Designing an antibody Fv against an MPN domain-containing protein

A protein surface that mixes hydrophobic and charged side chains poses a chemical problem. Covering nonpolar groups is generally favorable, but covering their charged neighbors strips away water, a cost that well-placed polar partners must repay. The site considered here is such a surface, formed mostly by a helix and nearby loops of an MPN domain-containing protein from an Acidobacteriota bacterium. All structures and binding effects described here come from computation, not measurement.

The target sequence, possibly one domain of the protein: MIMLDGSAMSAIRRHAAAAYPQECCGALLGRADGRSRLVTAAWPLANTSQDDRQRRFTIGPRDYLNVEARALDEGVSLLGFYHSHPDAAAEPSQYDLLHAWPNIDYIIVSVVRAAPADVTCWRLRDDRVAFAREEIQWRPES

The starting antibody Fv: VH: EVQLVESGGGLIQPGGSLRLSCVVSGFTISRYWMSWIRQAPGKGLEWVSVISFRGMTLYADSVKGRFTISRDSSQNTLYLQMNSLRAEDTAVYYCARDRVGLDAWGQGTLVTVSS VL: DIQMTQSPSPLSASVGDRVTITCQASQDISKYLNWYQQKPGKAPKLLIHDASTLQAGVPSRFSGSGSGTDFTFTISSLQPEDIATYYCQQSYEFPYTFGGGTKVEIK

In silico complex, binder last:
Amino acid sequence: MIMLDGSAMSAIRRHAAAAYPQECCGALLGRADGRSRLVTAAWPLANTSQDDRQRRFTIGPRDYLNVEARALDEGVSLLGFYHSHPDAAAEPSQYDLLHAWPNIDYIIVSVVRAAPADVTCWRLRDDRVAFAREEIQWRPES
Amino acid sequence: EVQLVESGGGLIQPGGSLRLSCVVSGFTISRYWMSWIRQAPGKGLEWVSVISFRGMTLYADSVKGRFTISRDSSQNTLYLQMNSLRAEDTAVYYCARDRVGLDAWGQGTLVTVSS
Amino acid sequence: DIQMTQSPSPLSASVGDRVTITCQASQDISKYLNWYQQKPGKAPKLLIHDASTLQAGVPSRFSGSGSGTDFTFTISSLQPEDIATYYCQQSYEFPYTFGGGTKVEIK
């Protein structure tokens, strides 16, 4: 299960709305405690995909490495990535599957007519054939 | 001073196994992505494998299922276990740190796979 | 996999010449292109990362430019110590892939 602080979820939803009609992406930072993951911050990343940015995003080795290094320096862990699906369901696409990193969480935010809607979380299976759905919750921002 | 020193290369028959080591000083390997790169004699460079901060591993298709990258952070050492070796695995094997690119390299260790 | 095509190979030039090596990627790789120098019997050395950023300690006669699919590496005034093979490498995605190399020789 993954849990988000309200400020992290609000930051993700704001970023997704602001990037509409393009896909946004970013990193999920926090801590893991056994099988529980708590996201305490979201760091926006530039979408460097060279395909249709409305339907595509890419996290390359350079971005992954830079985020991990920054997380280490700030005393937090890289838990995963998020991206948005403009006018589409919050479900991973085949493009997402082909470009997924193992052993991290993927949060997908559906954005319908510039408004954030459904939020889901996924992890790549060990065989890399498909995503498995993860339970996701978040706290209200106080 | 940053140093990477590979060892464990040698002559081996096809189907054999070798374990390469890369002993690192001047930085902590668990804080960096670490890669193995190989170069067949007189040929260009080929990326083989990487291990990330958190121990995520990836492999070139040509070695997947046969090679295993690992590390021992307490000894600051990177490993490459090579099984089911083939003639086309003959190369100098380099370990490298990946930070802004492959910005620190060892001098390499030669693996020769020959009957 | 992303194919990297490097030219010329080989290249002969005189000391003091401007040397230009090109690298073409089979798809858009943004700025994620590195240049390495390898002298005979030695490991490669990173000179330039992210297309144009020089590593600390690399002489200013070396430069890089480009984005997308077409990249250029330049030595503004070739020195005898620059005799080496030069490789481009994309870091846009795994597997990392290298160009075939350009051996630079003195006439």

Residues are numbered sequentially along each chain, not by an antibody convention. Each variant is made from, and compared with, the best design so far, called the parent sequence.

Variant 1. Light-chain F94->G removes an aromatic side chain from CDR-L3. The starting antibody has no reliable placement on the target, so the contacts of F94 are unknown. The variant is less likely to bind, by the model, and is dropped. Its placement is also uncertain. Glycine may loosen the loop, but no contacts are available to support that idea.

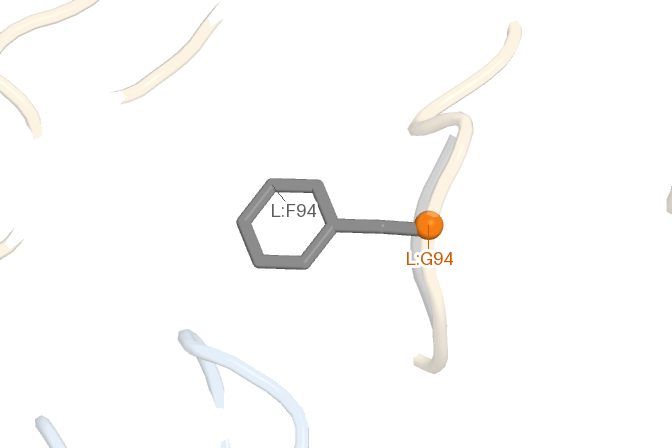
Light-chain F94->G, with the old binder overlaid on the new pose, has no target residue near enough to draw; close-ups show old side chains in gray, new ones in orange and target residues in blue. Only one of the repeated predictions is pictured each time, with dashes for its possible hydrogen bonds; some don't hold up in repeat predictions, and the text doesn't count them.

Variant 2. Heavy-chain R99->F / light-chain Y32->E trades a positive charge for a ring in CDR-H3 and a ring for a negative charge in CDR-L1. Neither old residue has a known partner. By the score, the pair is inferior, and the parent sequence stays. No dependable pose emerges, and the effects of the two swaps cannot be separated.

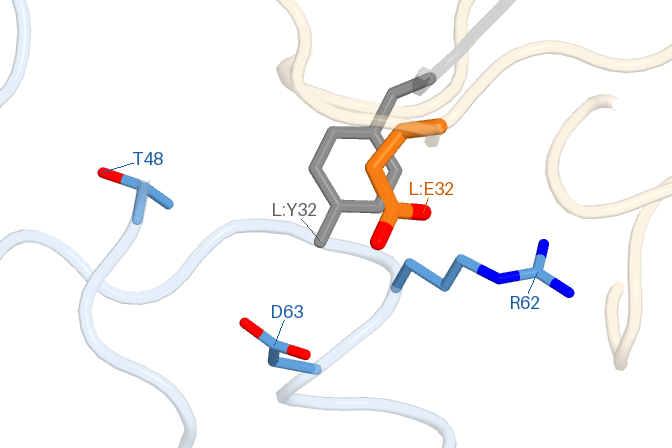
Light-chain Y32->E is shown with target T48, R62 and D63.

Variant 3. Heavy-chain S52->H / V100->Y puts larger, aromatic side chains into CDR-H2 and CDR-H3, at positions whose contacts are undefined. The model finds this variant less likely to bind, so neither swap is kept. The added bulk may be hard to accommodate, although the complex is too uncertain to show it.

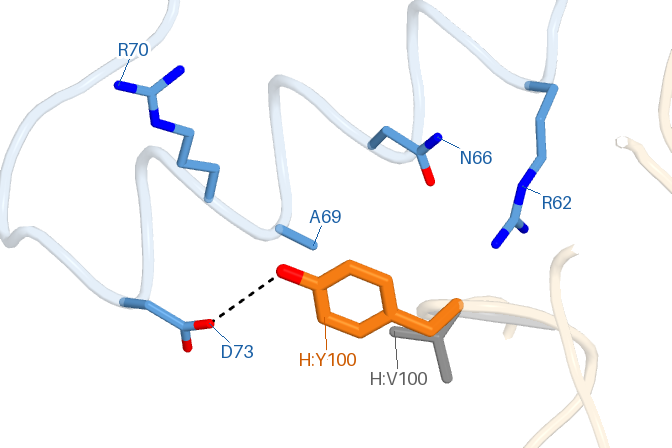
Heavy-chain V100->Y is shown with target R62, N66, A69, R70 and D73, the old binder overlaid on the new pose.

Variant 4. Heavy-chain S52->A / light-chain Y96->H removes a hydroxyl from CDR-H2 and places a smaller, more polar ring in CDR-L3. What the old residues touch is unknown. The result is inferior by the score and is discarded. The antibody's position remains unresolved, leaving no structural explanation.

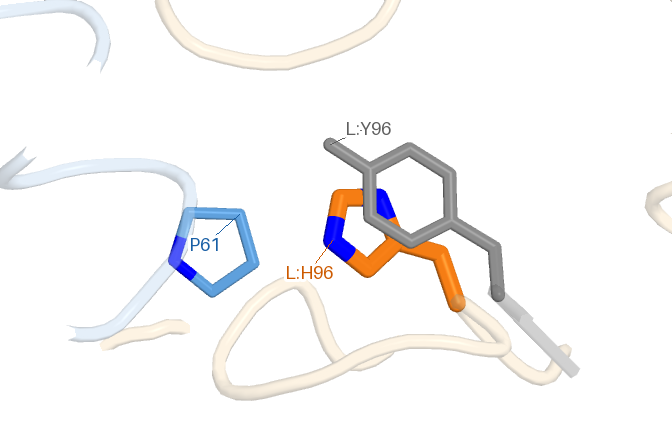
Light-chain Y96->H appears beside target P61.

Variant 5. Light-chain D50->W replaces a small CDR-L2 acid, which has no assignable contacts, with a large indole. Binding becomes less likely, by the model, and aspartate stays. The swap stands alone, so the loss belongs to it, but without a trustworthy pose we cannot tell whether charge or size is responsible.

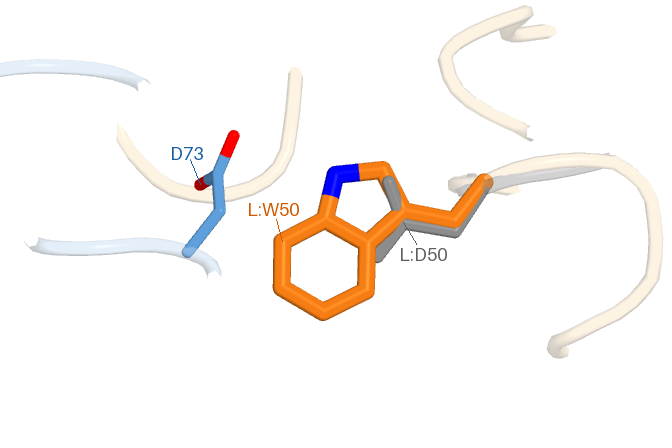
Light-chain D50->W is drawn with target D73, the old binder superimposed on the new pose.

Variant 6. Light-chain S30->K adds a long, positive side chain to CDR-L1, where the serine has no established partner. The score is essentially unchanged, and the parent sequence is retained. An extra charge here does not settle the antibody onto the target.

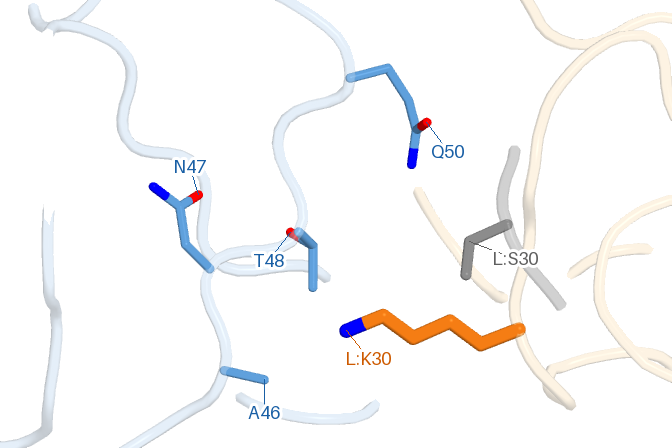
Light-chain S30->K is shown with target A46, N47, T48 and Q50.

Variant 7. Heavy-chain R54->T / light-chain Y96->W shortens and neutralizes a CDR-H2 side chain while enlarging a CDR-L3 ring. Neither original residue can be placed against the target. This combination is less likely to bind, by the model, and is set aside. Its own pose is too doubtful to suggest why.

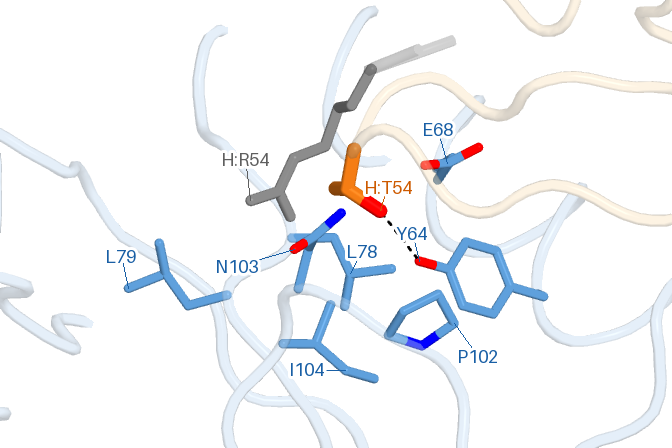
Heavy-chain R54->T is shown among target residues including Y64, E68, L78 and P102.

Variant 8. Heavy-chain F53->Q / light-chain S91->Y exchanges a CDR-H2 ring for a polar amide and adds a ring to CDR-L3. The old contacts are undetermined. The score marks the variant as inferior, and it is not carried forward. With two swaps and no credible pose, the cause stays open.

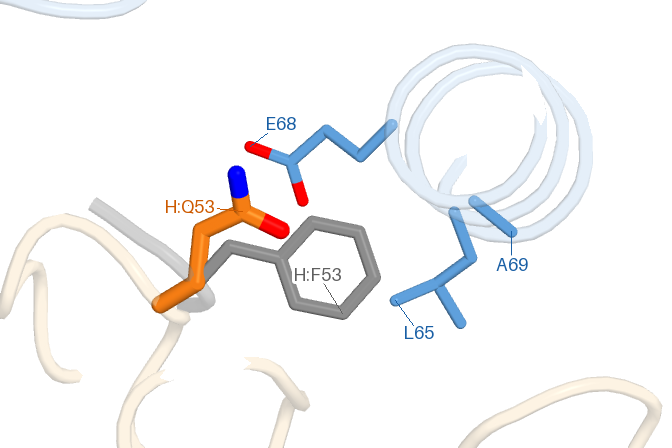
Heavy-chain F53->Q appears with target L65, E68 and A69.

Variant 9. Heavy-chain F53->I replaces the same phenylalanine, whose partners are unknown, with a branched aliphatic residue. This variant is far more likely to bind, by the model, and becomes the parent sequence. A defined interface now appears: heavy-chain I53 rests against E68 and A69 of the target helix, and its backbone hydrogen-bonds to that glutamate. The single swap accounts for the gain. Isoleucine probably fits beside the small alanine better than a broad ring does, letting the loop backbone approach the carboxylate.

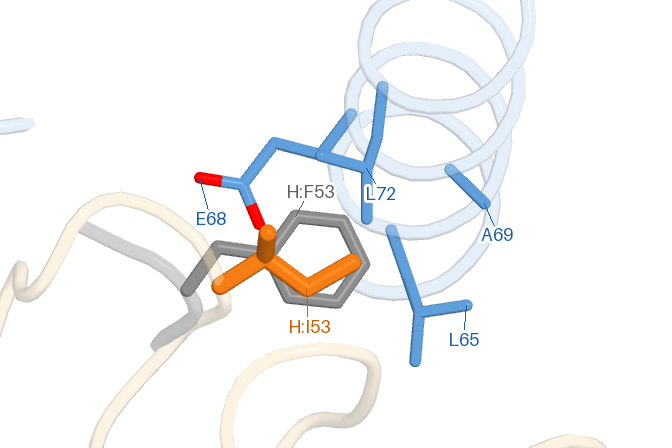
Heavy-chain F53->I is shown with target L65, E68, A69 and L72.

Variant 10. Heavy-chain I53->V / light-chain Y96->F trims a carbon from the isoleucine lying against target E68 and A69, and a hydroxyl from the tyrosine touching target P61. The variant is far inferior by the score, and both swaps are rejected. Light-chain F96 still meets the proline, but heavy-chain V53 keeps only its packing against target E68, losing the alanine contact and the backbone hydrogen bond. Heavy-chain S52 and R54 also lose their hydrogen bonds to that glutamate, and heavy-chain R31 loses its salt bridge to target D73. This pattern suggests that valine is too short to seat CDR-H2, though the missing hydroxyl may contribute.

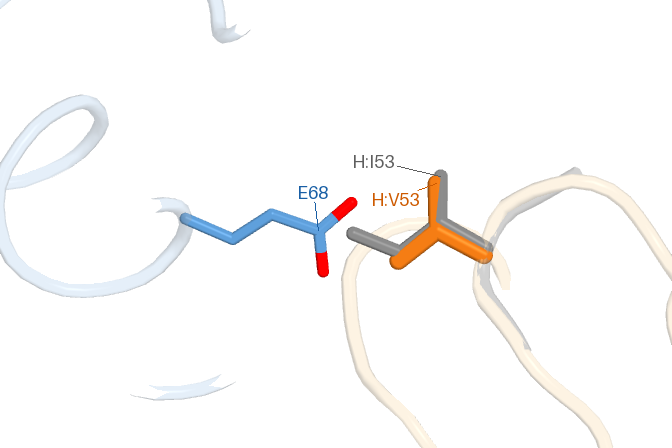
Heavy-chain I53->V is drawn with target E68, the old binder overlaid on the new pose.

Variant 11. Heavy-chain S52->L / light-chain F94->L changes a serine that hydrogen-bonds to target E68 and a phenylalanine that contacts target P61 and W101. By the model, the pair is more likely to bind, and it becomes the parent sequence. Heavy-chain L52 gives up the hydrogen bond and lies against target Y64, while light-chain L94 retains only the tryptophan contact. Covering the tyrosine may be worth more than a bond to a glutamate that has other partners, but either leucine could supply the gain.

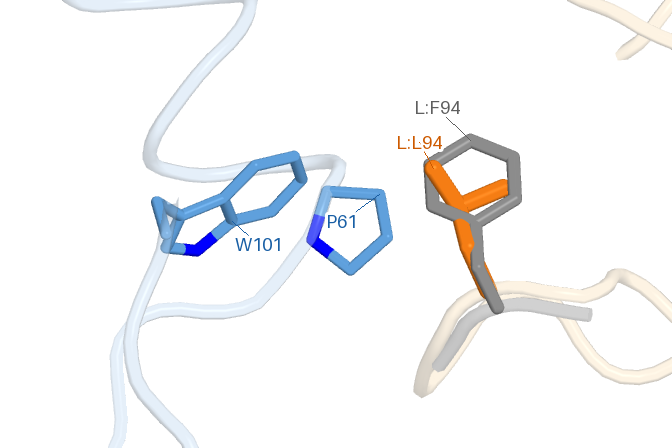
Light-chain F94->L appears with target P61 and W101.

Variant 12. Light-chain D50->Y replaces an aspartate that forms a salt bridge with target R62. The variant is about as likely to bind, by the model, so aspartate remains. The tyrosine finds no lasting contact, but target R62 gains a salt bridge to heavy-chain D98 and a hydrogen bond to the backbone of heavy-chain R99. Light-chain L94 also reaches target P61, while heavy-chain M56 leaves target Y64. The target arginine's new partners plausibly compensate for the one it loses.

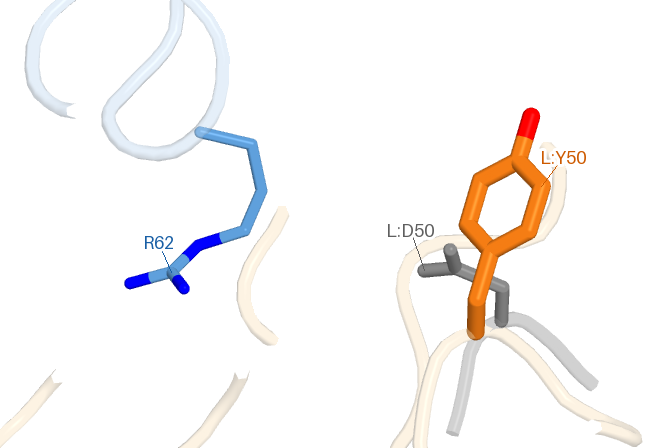
Light-chain D50->Y is shown with target R62.

Variant 13. Heavy-chain V100->I / light-chain S30->R enlarges a valine whose backbone hydrogen-bonds to target R62 and a serine that touches target Q50. The score puts the variant level with the parent sequence, which stays. Heavy-chain I100 loses the bond and only grazes the target arginine. Light-chain R30 lies against target T48 and hydrogen-bonds to its backbone, so a gain in one loop may cancel a loss in the other.

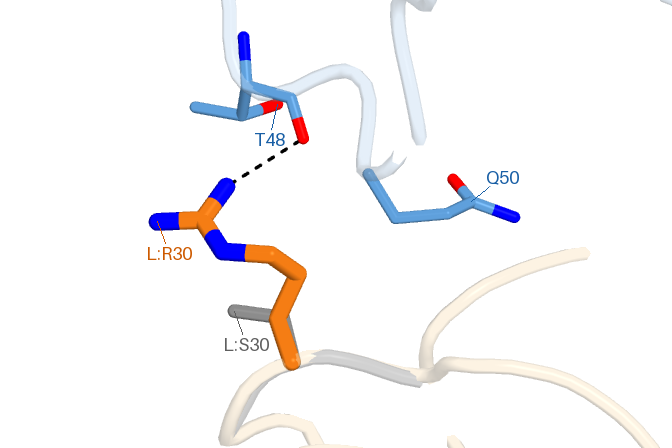
Light-chain S30->R is drawn with target T48 and Q50.

Variant 14. Heavy-chain R54->Q / R99->E replaces two arginines. The first contacts target E68 and S77 and bonds to that glutamate through its backbone; the second only brushes target R62 and L65. The variant is superior by the score and becomes the parent sequence. Heavy-chain Q54 preserves the old contacts, adds packing against target L78 and hydrogen-bonds to its backbone. Heavy-chain E99 remains marginal, heavy-chain V100 gains packing on target R62, and heavy-chain M56 loses target Y64. The amide may suit the target's strand backbone, and a more negative CDR-H3 may suit the nearby target arginine. Neither effect is isolated.

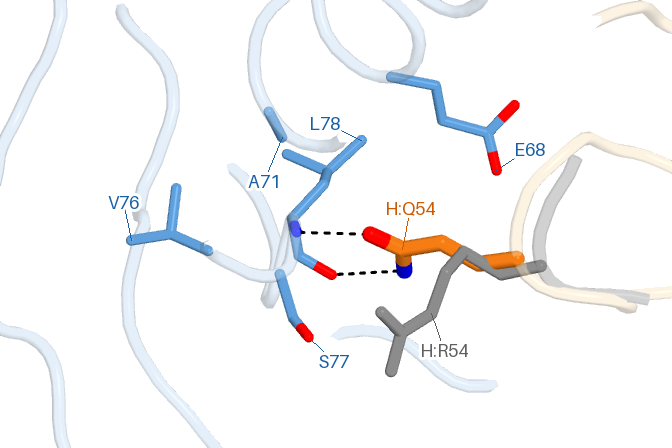
Heavy-chain R54->Q is shown with target E68, A71, V76, S77 and L78.

Variant 15. Heavy-chain L52->F / light-chain Y32->D alters the leucine on target Y64 and a tyrosine lying against target R62. The model sees no real change in the likelihood of binding, and neither swap is adopted. Heavy-chain F52 reaches target Y64, E68 and W101, but heavy-chain W33 loses its contact with that tryptophan, and light-chain D32 has no stable partner. The larger ring may partly take over a neighbor's job, with any remaining benefit offset by the lost tyrosine.

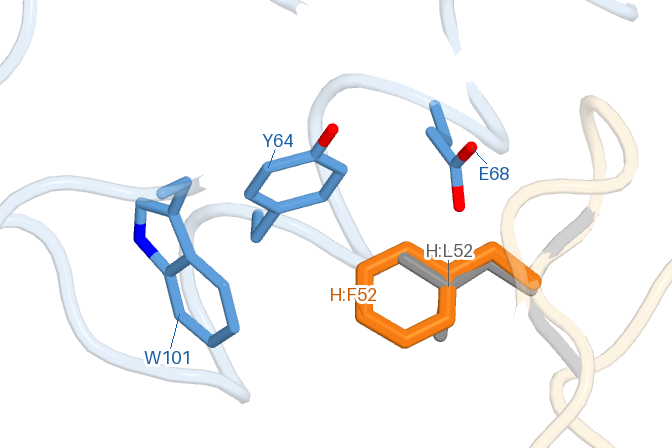
Heavy-chain L52->F appears with target Y64, E68 and W101.

Variant 16. Heavy-chain Q54->L / light-chain D50->W puts hydrophobic residues in place of the glutamine contacting target E68, S77 and L78 and the aspartate paired with target R62. This variant is less likely to bind, by the model, and is dropped. Heavy-chain L54 keeps its interactions with target E68 and meets target L72, but loses S77 and L78, including the bond to the strand. Light-chain W50 rests on target R62, which loses its salt bridge and its contacts with heavy-chain V100 and light-chain Y32. The new packing, including heavy-chain I53 against target L65, apparently cannot repay these losses. Either swap, or both, may be responsible.

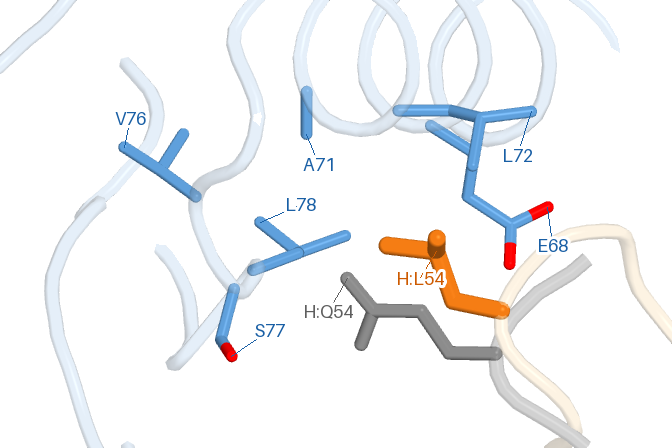
Heavy-chain Q54->L is shown among target residues including E68, L72, S77 and L78.

Variant 17. Light-chain D28->S removes a CDR-L1 charge that makes no persistent contact with the target. By the score it is neither superior nor inferior, and the parent sequence stands. Serine finds no steady partner either, consistent with a position outside the interface.

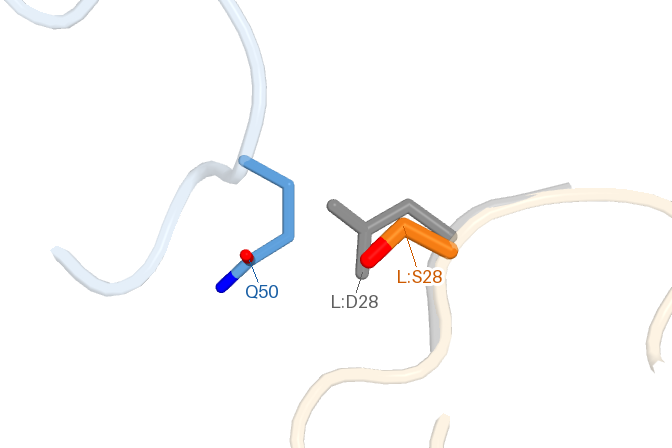
Light-chain D28->S is drawn with target Q50.

The best design overall is variant 14, which carries heavy-chain S52->L / F53->I / R54->Q / R99->E and light-chain F94->L. By the model, it is far more likely to bind than the starting antibody, and its interface is predicted with confidence.

Its sequence: VH: EVQLVESGGGLIQPGGSLRLSCVVSGFTISRYWMSWIRQAPGKGLEWVSVILIQGMTLYADSVKGRFTISRDSSQNTLYLQMNSLRAEDTAVYYCARDEVGLDAWGQGTLVTVSS VL: DIQMTQSPSPLSASVGDRVTITCQASQDISKYLNWYQQKPGKAPKLLIHDASTLQAGVPSRFSGSGSGTDFTFTISSLQPEDIATYYCQQSYELPYTFGGGTKVEIK

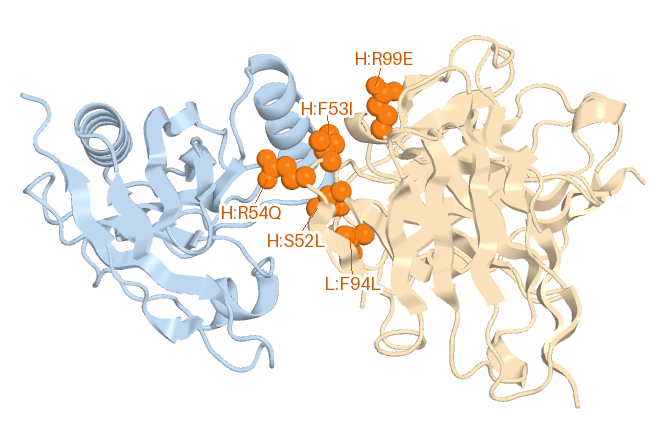
The whole final complex shows the target in pale blue and the binder in pale orange, with side chains that differ from the start as orange spheres.

The predictions favor, above all, a close fit of CDR-H2 against the target helix. Isoleucine at heavy-chain 53 has the clearest support: it covers target E68, A69 and L72, while the backbone at heavy-chain 53 and 54 bonds to the glutamate. On either side, the favored design has leucine at heavy-chain 52 against target Y64 and glutamine at heavy-chain 54 bonding to the backbone of target L78, although each is supported only as part of a pair of swaps.

Around this center, the predicted interface uses aromatic and aliphatic side chains to cover the target's nonpolar patch. Heavy-chain W33 spans target P61, Y64, L65 and W101 and also hydrogen-bonds to target E68. Heavy-chain M56 and L58 meet target P102, heavy-chain L58 and light-chain L94 meet target W101, and light-chain Y96 covers target P61. Among the charges, heavy-chain R31 pairs with target D73, and target R62 is held by light-chain D50 and Y32 and heavy-chain V100, though another acid appears able to supply its salt bridge. Heavy-chain K64 lies near the like-charged target R128, a possible liability that remains untested.

The predictions argue against phenylalanine at heavy-chain 53 and, less certainly, against valine or glutamine there. They also discourage making heavy-chain 54 and light-chain 50 hydrophobic together. What they favor is nonpolar side chains sized to fit the helix, with polar partners preserved for target E68, R62 and the backbone of L78.